# Substitutions in a nanobody against an Icd-like protein

The target is the host cell division inhibitor Icd-like protein from Alphaproteobacteria, possibly a single domain of it: MSRIPVKPFLITKDEQGMFRLTVRVTRFNSQNYPLVTATLQDETFKTMAATRAFAREFFGAEPGQYATK

The starting binder is a nanobody (VHH), with both chains numbered sequentially: EVQLQESGGGLVQAGGSLRLSCAASGRSISSLLVGWFRQAPGKEREFVAEILGFSSDTYYADSVKGRFTISRDNAKNTVYLQMNSLKPEDTAVYYCAAYFPASLDYNYWGQGTQVTVSS

Co-folded model of the target and the binder:
């Protein structure tokens, strides 16, 4: 099994229409099965662009590292 | 850009305690995963403990569970390893290491601090 982790920066919309960032960290067990820890950040954002800017500036996010589901 | 400096190593008797510190600069530890590794002479470097700077999650090697505690102080940008009930087999150079969530593995490393546990 190749080591292809889920995208580390998940961006979702809450019930109020605000964007949220979840940071996902992937580790692999001894059988190369992925183990993912997801941490929802406290911050909320009005736009996708603001959310990505925060992920870039705070967590070093790069293009291609985002997911919406 | 992330720089890590360990301190707190030394000589301690078996059953004793020691606290290691890892001071980070260049980046807030709240955006990083920070861990401790150790390497005894003639052995491969091994994972000891890890803390996520942006959550309350911690992880430990089986050999240290219940004896070692990793913690962080974001205001001081420092990660600690409290080592209790030390055994001679804990003797090693202890390294602090860090990585961003998008990385798959640790890519910032300190220089190491020696811990020697005598019987």
């Amino acid at each position: 099994m190749s080591r292809i982790p889920v995208k580390p920066f998940l961006i979702t919309k809450d019930e109020q229409g605000m964007f949220r960032l979840t940071v996902r960290v992937t580790r692999f067990n001894s059988q190369n099965y992925p183990l993912v820890t997801a941490t929802l950040q406290d911050e909320t954002f009005k736009t996708m662009a603001a959310t990505r800017a925060f992920a870039r500036e705070f967590f070093g996010a790069e293009p291609g590292q985002y997911a919406t589901k | 850009e992330v720089q890590l400096q360990e301190s707190g190593g030394g000589l301690v008797q078996a059953g004793g305690s020691l606290r290691l510190s890892c001071a980070a600069s260049g980046r807030s530890i709240s955006s990083l995963l920070v861990g401790w590794f150790r390497q005894a002479p003639g052995k491969e470097r091994e994972f000891v403990a890890e803390i996520l700077g942006f959550s309350s999650d911690t992880y430990y090697a089986d050999s240290v569970k219940g004896r070692f505690t990793i913690s962080r102080d974001n205001a001081k940008n420092t990660v600690y390893l409290q080592m209790n009930s030390l055994k001679p087999e804990d003797t090693a150079v202890y390294y602090c290491a860090a990585y961003f969530p998008a990385s798959l593995d640790y890519n910032y490393w300190g220089q190491g601090t020696q811990v020697t546990v005598s019987s």

Every structure and binding effect described here is computed, not measured.

## 1. E50S and P101Y

Relative to the running best, the starting design, E50S with P101Y is predicted to make the nanobody a far poorer binder. Beforehand, binder E50 in CDR2 forms a salt bridge with target R27, and binder P101 in CDR3 rests against target V23 and F59. The variant cannot be placed reliably on the target. Serine removes the pairing charge, while tyrosine replaces a compact, rigid ring with a bulky one; either could be responsible.

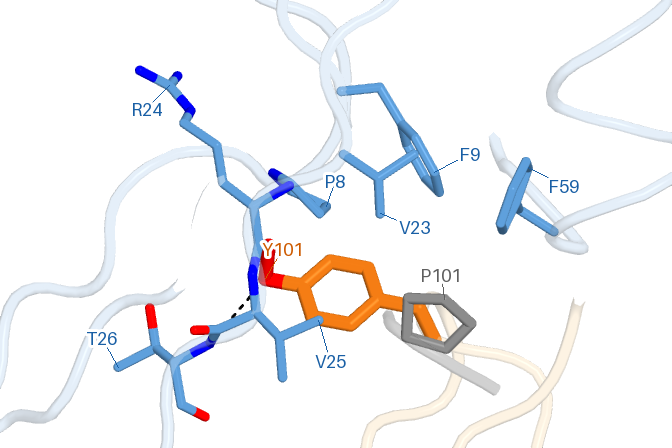
P101Y near target F9, V23 and F59, with the old side chain gray, the new one orange and target residues blue. In every panel, a dashed line is a polar contact in that particular model; the text counts only contacts that most of the models share.

## 2. R27H and P101I

Predicted binding under R27H and P101I is impaired, and the model settles on no dependable complex. In the running best, binder R27 in CDR1 donates a hydrogen bond to the backbone of target E57, which the shorter histidine may not reach. Isoleucine keeps binder position 101 hydrophobic but gives up proline's backbone constraint, so shape may matter beside target V23 and F59. The two effects cannot be separated.

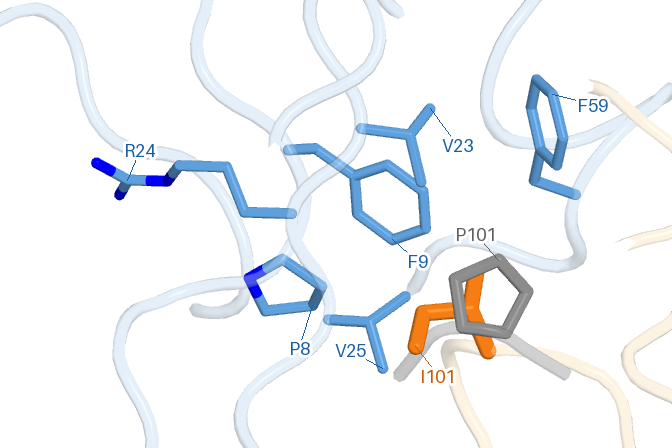
P101I beside target F9, V23 and F59.

## 3. R27S and S30R

Together, R27S and S30R improve predicted affinity for the target. Binder S27 gives up the hydrogen bond to target E57, but position 30, which only grazed target F58 and F59 as serine, now lays an arginine against F58. A long side chain with a flat, charged tip suits an aromatic neighbour, although the gain belongs to the pair.

Elsewhere, binder P101 gains target F9, and binder A102 trades target P8 for G60 and a backbone hydrogen bond to Q65. Binder S31 loses its packing with target F59. Both substitutions are carried forward.

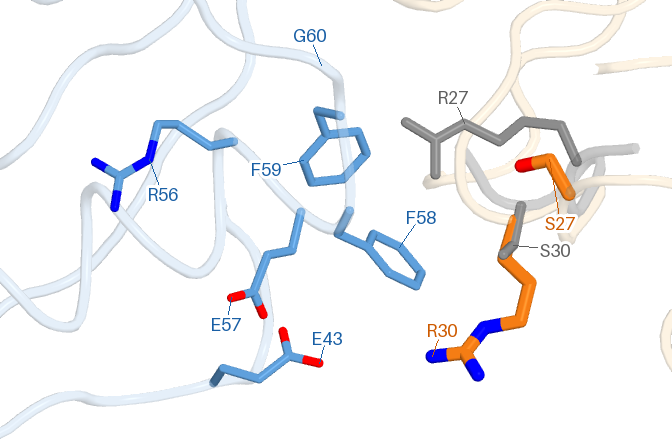
S30R and R27S near target E43, E57, F58 and F59.

## 4. S55T and F100L

When S55T and F100L are introduced into the running best, predicted binding declines sharply, leaving no trustworthy pose. Binder S55 in CDR2 had sat against target T39 on a strand, and binder F100 in CDR3 against target F59 on a helix. Threonine's extra methyl could crowd the former site, and leucine lacks an aromatic face for the latter. This round cannot apportion the loss.

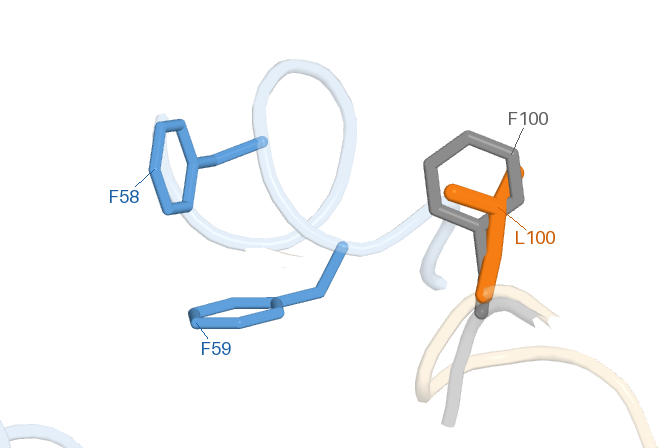
F100L near target F58 and F59, with the variant laid onto the earlier design's pose.

## 5. Y99V

Against the running best, Y99V is predicted to leave the nanobody an essentially unchanged binder. Binder Y99 in CDR3 only brushes target V25, and valine makes no lasting contact, suggesting that the ring contributes little directly.

Other contacts are redistributed. Binder S28, S31 and A102 gain target F58, F59 and P8, respectively, while binder F54 loses target T39 and binder A102 loses target G60 and Q65. The substitution is not retained.

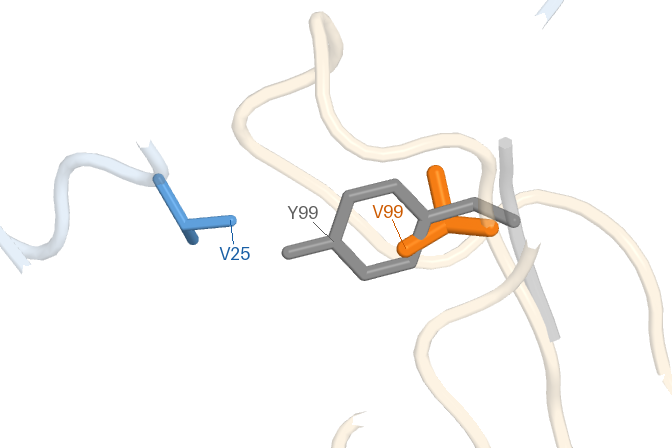
Y99V beside target V25.

## 6. S55T and Y99L

Once S55T and Y99L are made, the binder is expected to grip the target far more loosely than the running best does. No reliable arrangement of the chains emerges. Because binder position 99 tolerates valine, suspicion falls on the branched threonine at position 55, next to target T39. That remains an inference, since leucine may behave differently from valine.

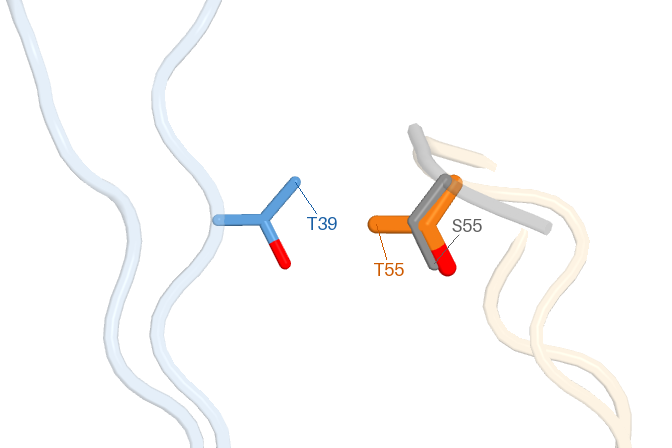
S55T beside target T39.

## 7. F100L

Relative to the running best, F100L alone makes the nanobody a much poorer binder in the prediction, with no credible docking position. This substitution is therefore sufficient for a loss like that of round 4. Leucine is still hydrophobic, so the contact of binder F100 with target F59 probably depends on the size or flat face of the ring.

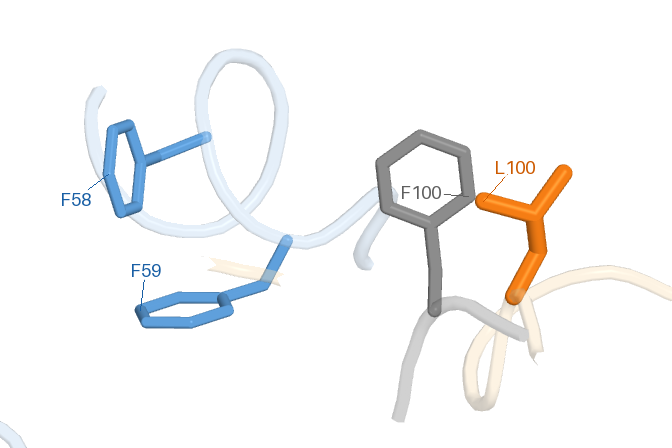
F100L overlaid on the earlier design's pose, near target F58 and F59.

## 8. S55K

Modelled binding under S55K is severely impaired. The small binder serine fits against target T39, whereas the lysine variant has no well-defined placement. A long, charged side chain may be hard to accommodate against this strand, a reading consistent with the losses in both rounds that include S55T.

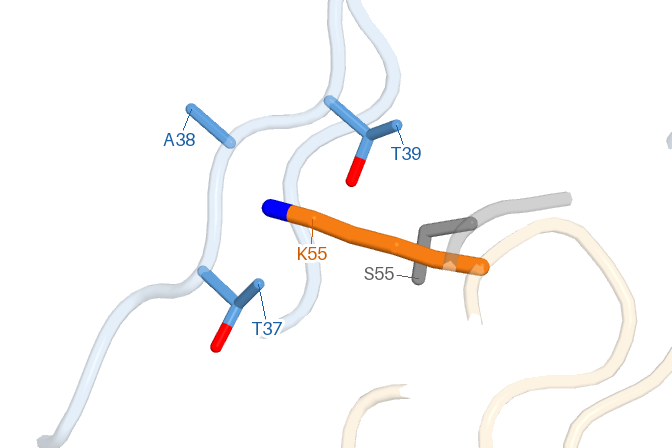
S55K near target T37, A38 and T39.

## 9. F54L and L104N

The combination of F54L and L104N greatly weakens predicted affinity, and the complex becomes uncertain. In the running best, binder F54 in CDR2 spans target V23, V25, T39 and F59, linking the strands to the helix. Binder L104 in CDR3 has no persistent contact at this stage. The smaller leucine at position 54 is the likelier cause, though asparagine at 104 could disturb its own loop.

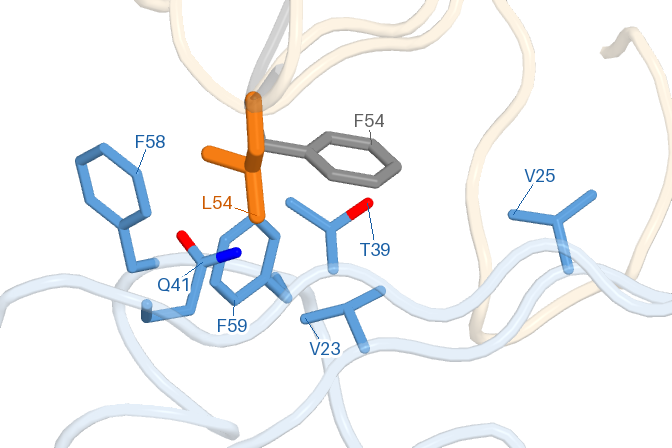
F54L near target V23, V25, T39 and F59, with the variant laid onto the earlier design's pose.

## 10. R30Y and A102Y

When R30Y and A102Y enter the running best, computed binding falls steeply and no convincing pose remains. Binder R30 had lain against target F58, while binder A102 sat by target F9 and G60, its backbone hydrogen-bonded to target Q65. Tyrosine removes the charge and flexibility of the first residue and may overfill the space around the second. Neither is tested alone.

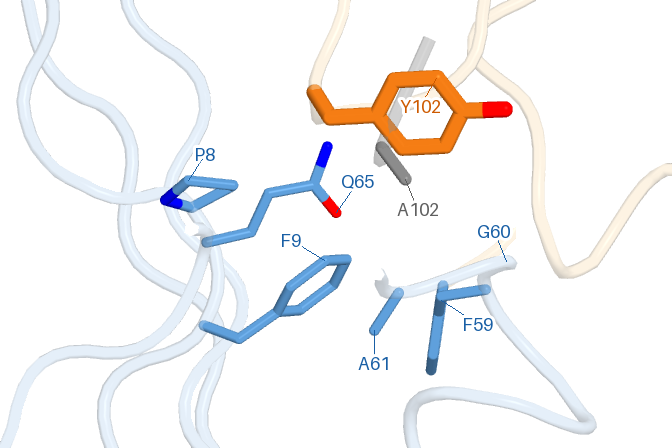
A102Y near target P8, F9, G60 and Q65.

## 11. L33I

Against the running best, L33I is predicted to leave the nanobody a better binder. Both side chains at this CDR1 position contact target V25, and with isoleucine, binder L52 additionally reaches target T37. Moving the branch closer to the backbone keeps size and hydrophobicity constant, so the gain plausibly reflects a closer fit to the target's strands. L33I joins the running best.

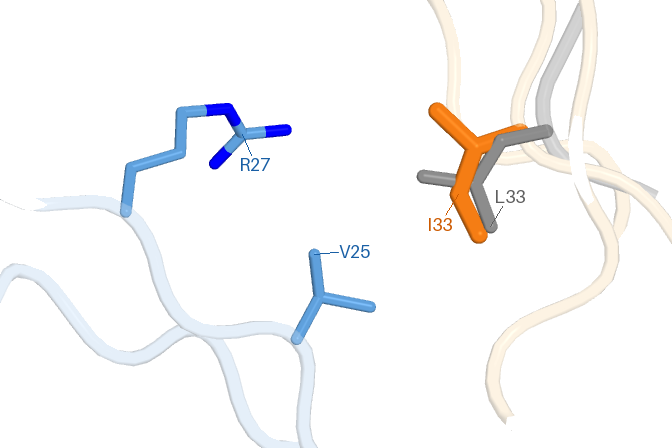
L33I beside target V25 and R27.

## 12. I33W and F54V

Once I33W and F54V are made, the binder is predicted to hold the target much more loosely than the running best does. Binder I33 and F54 both lean on target V25, and the variant finds no secure pose. Tryptophan may crowd that valine, while valine at binder position 54 is probably too short to extend from the target's strands to its F59. Enlarging one side chain evidently does not compensate for shrinking the other.

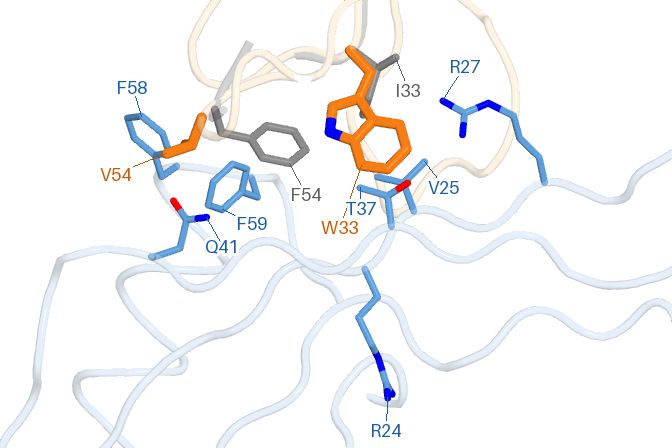
F54V and I33W overlaid on the earlier design's pose, near target V25, R27, F58 and F59.

## 13. F54Y and Y59I

Relative to the running best, F54Y with Y59I yields a poorer predicted binder. Binder Y54 still meets target V23, T39 and F59 but loses V25, perhaps because its hydroxyl shifts the ring. In CDR2, binder Y59 had lain along target R27 and hydrogen-bonded to target T37; isoleucine, with neither ring nor hydroxyl, keeps no stable contact. Both losses may contribute.

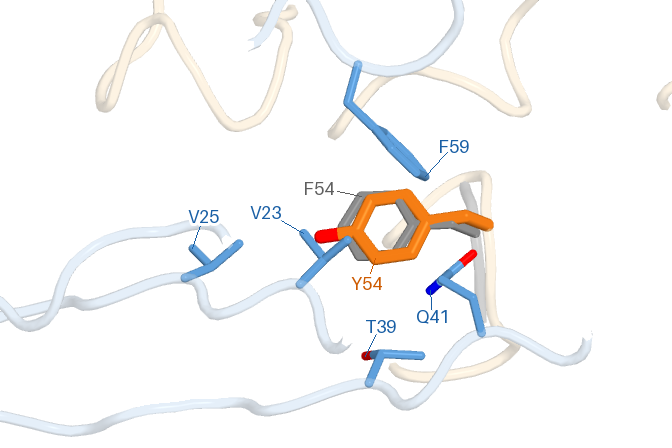
F54Y among target V23, V25, T39 and F59.

## 14. L52I and S55W

Computed binding under L52I and S55W is heavily impaired, and the binder's position is unresolved. In the running best, binder L52 in CDR2 covers target V25 and T37, and binder S55 abuts target T39. Tryptophan extends the pattern of losses in variants with larger residues at position 55, but altered branching at 52 could also spoil the fit.

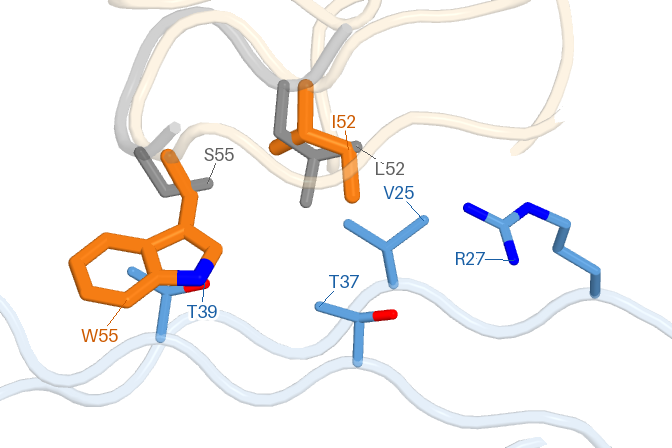
L52I and S55W near target V25, T37 and T39.

## 15. S27R

On its own, S27R strongly weakens predicted affinity for the target. Binder S27 has no regular partner, whereas the restored arginine hydrogen-bonds to the backbone of target E57 and F58, and binder S31 regains target F59. These contacts look favorable and do not explain the result. Serine stays in the running best.

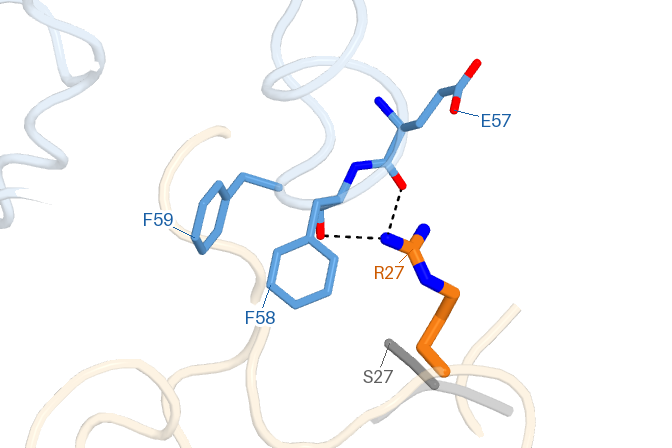
S27R near target E57, F58 and F59.

## 16. V34I and Y99K

When V34I and Y99K are introduced into the running best, predicted binding improves. Binder position 34 in CDR1 makes no sustained target contact before or after, and K99 gives up tyrosine's glancing contact with target V25. The gains appear elsewhere: binder R30 forms a hydrogen bond to target Q41 and a salt bridge with target E43, and binder S28 meets target F58.

Meanwhile, binder L52, F54 and P101 lose target T37, T39 and F9, respectively. The pair may act indirectly, settling CDR1 so that R30 reaches a polar, acidic loop of the target. Both are carried forward, though neither can be credited alone.

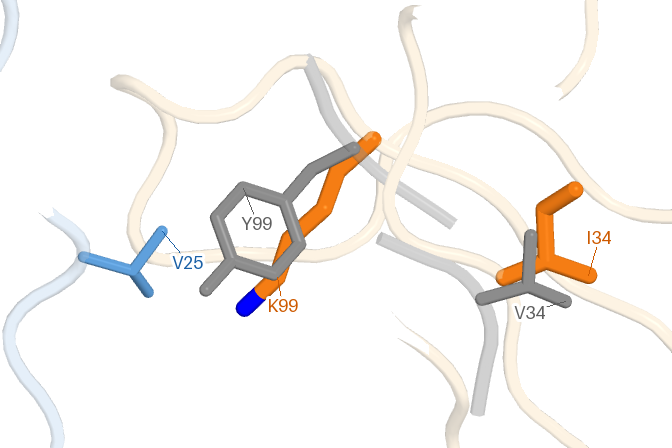
Y99K and V34I, shown with target V25.

## 17. S31L

Against the running best, S31L is predicted to leave the nanobody a far poorer binder, without a reliable pose. Binder S31 in CDR1 hydrogen-bonds to the backbone of target F58 while nestling against target F58 and F59. Leucine might seem suited to aromatic neighbours, but it lacks a hydroxyl and is probably too large for so close an approach to the helix.

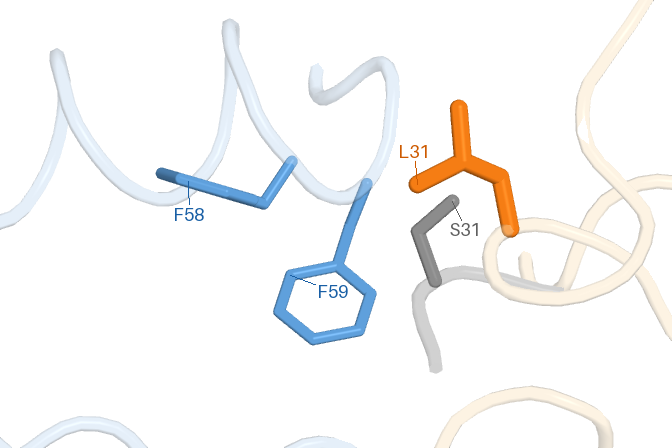
S31L beside target F58 and F59.

## 18. S27R and S103R

Once S27R and S103R are made, the binder is expected to grip the target more tightly than the running best does. Binder R27 restores the hydrogen bond to the backbone of target E57, and binder F100 gains target G60. Position 103 in CDR3 has no consistent target contact as either serine or arginine.

The contrast with round 15 could arise from S103R, from the intervening V34I and Y99K, or from their combination; the contacts do not decide. Both substitutions enter the running best.

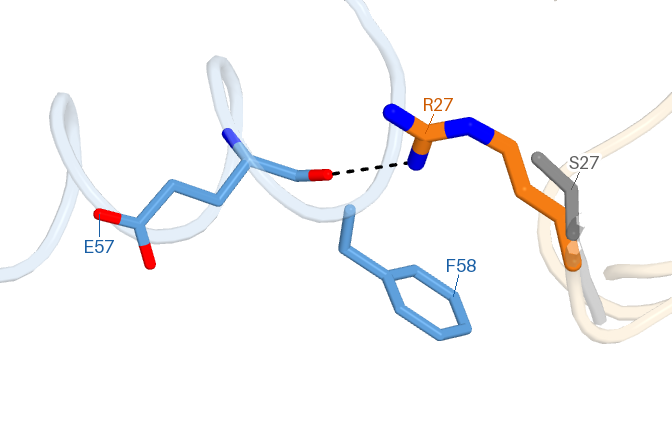
S27R near target E57 and F58.

## 19. A102L

Relative to the running best, A102L is predicted to make the nanobody a poorer binder. Binder A102 sits against target P8 and F9. Leucine keeps F9, loses P8 and reaches target A61, E62 and Q65, while binder R103 gains a salt bridge with target E62. The broader contact brings no predicted benefit, possibly because the larger side chain displaces CDR3. Alanine is retained.

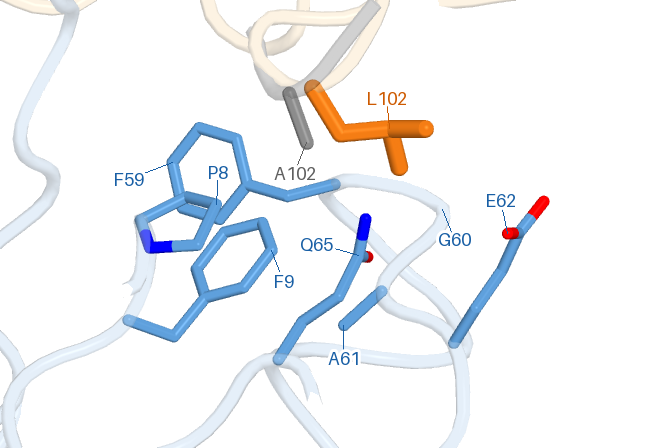
A102L among target P8, F9, A61, E62 and Q65.

## The final design and what the target favors

The best design is that of round 18, predicted to bind far better than the start and with a confidently modelled interface. It carries S30R, L33I, V34I, Y99K and S103R, with position 27 back at arginine.

Its sequence is: EVQLQESGGGLVQAGGSLRLSCAASGRSIRSLIIGWFRQAPGKEREFVAEILGFSSDTYYADSVKGRFTISRDNAKNTVYLQMNSLKPEDTAVYYCAAKFPARLDYNYWGQGTQVTVSS

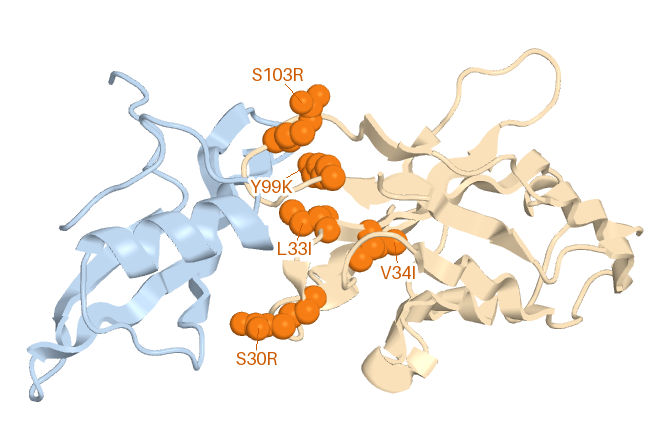
The final complex, with the target pale blue, the binder pale orange and side chains that differ from the start as orange spheres.

The predictions favor a closely fitted hydrophobic centre over target V23, V25, F58 and F59. On the binder, this means phenylalanine at 100 and isoleucine at 33, each supported by a single substitution. Phenylalanine at 54, proline at 101 and leucine at 52 also appear worth keeping, although they are changed only in pairs. Small residues are preferred where the chains come close: binder S31 at the backbone of target F58, binder S55 against target T39, and binder A102 beside target P8 and F9.

Around this centre, the models favor complementary polar groups. Binder R30 lies on target F58 and reaches target Q41 and E43, binder E50 pairs with target R27, and binder Y59 engages target R27 and T37. Arginine at binder position 27 bonds to the backbone of target E57, but its value depends on the surrounding sequence. Binder I34, K99 and R103 accompany predicted gains without steady target contacts of their own.

The predictions argue against enlarging binder positions 31, 55 and 102, shrinking the aromatic residues at 54 and 100, or assuming that an added hydrogen bond or salt bridge makes a better design.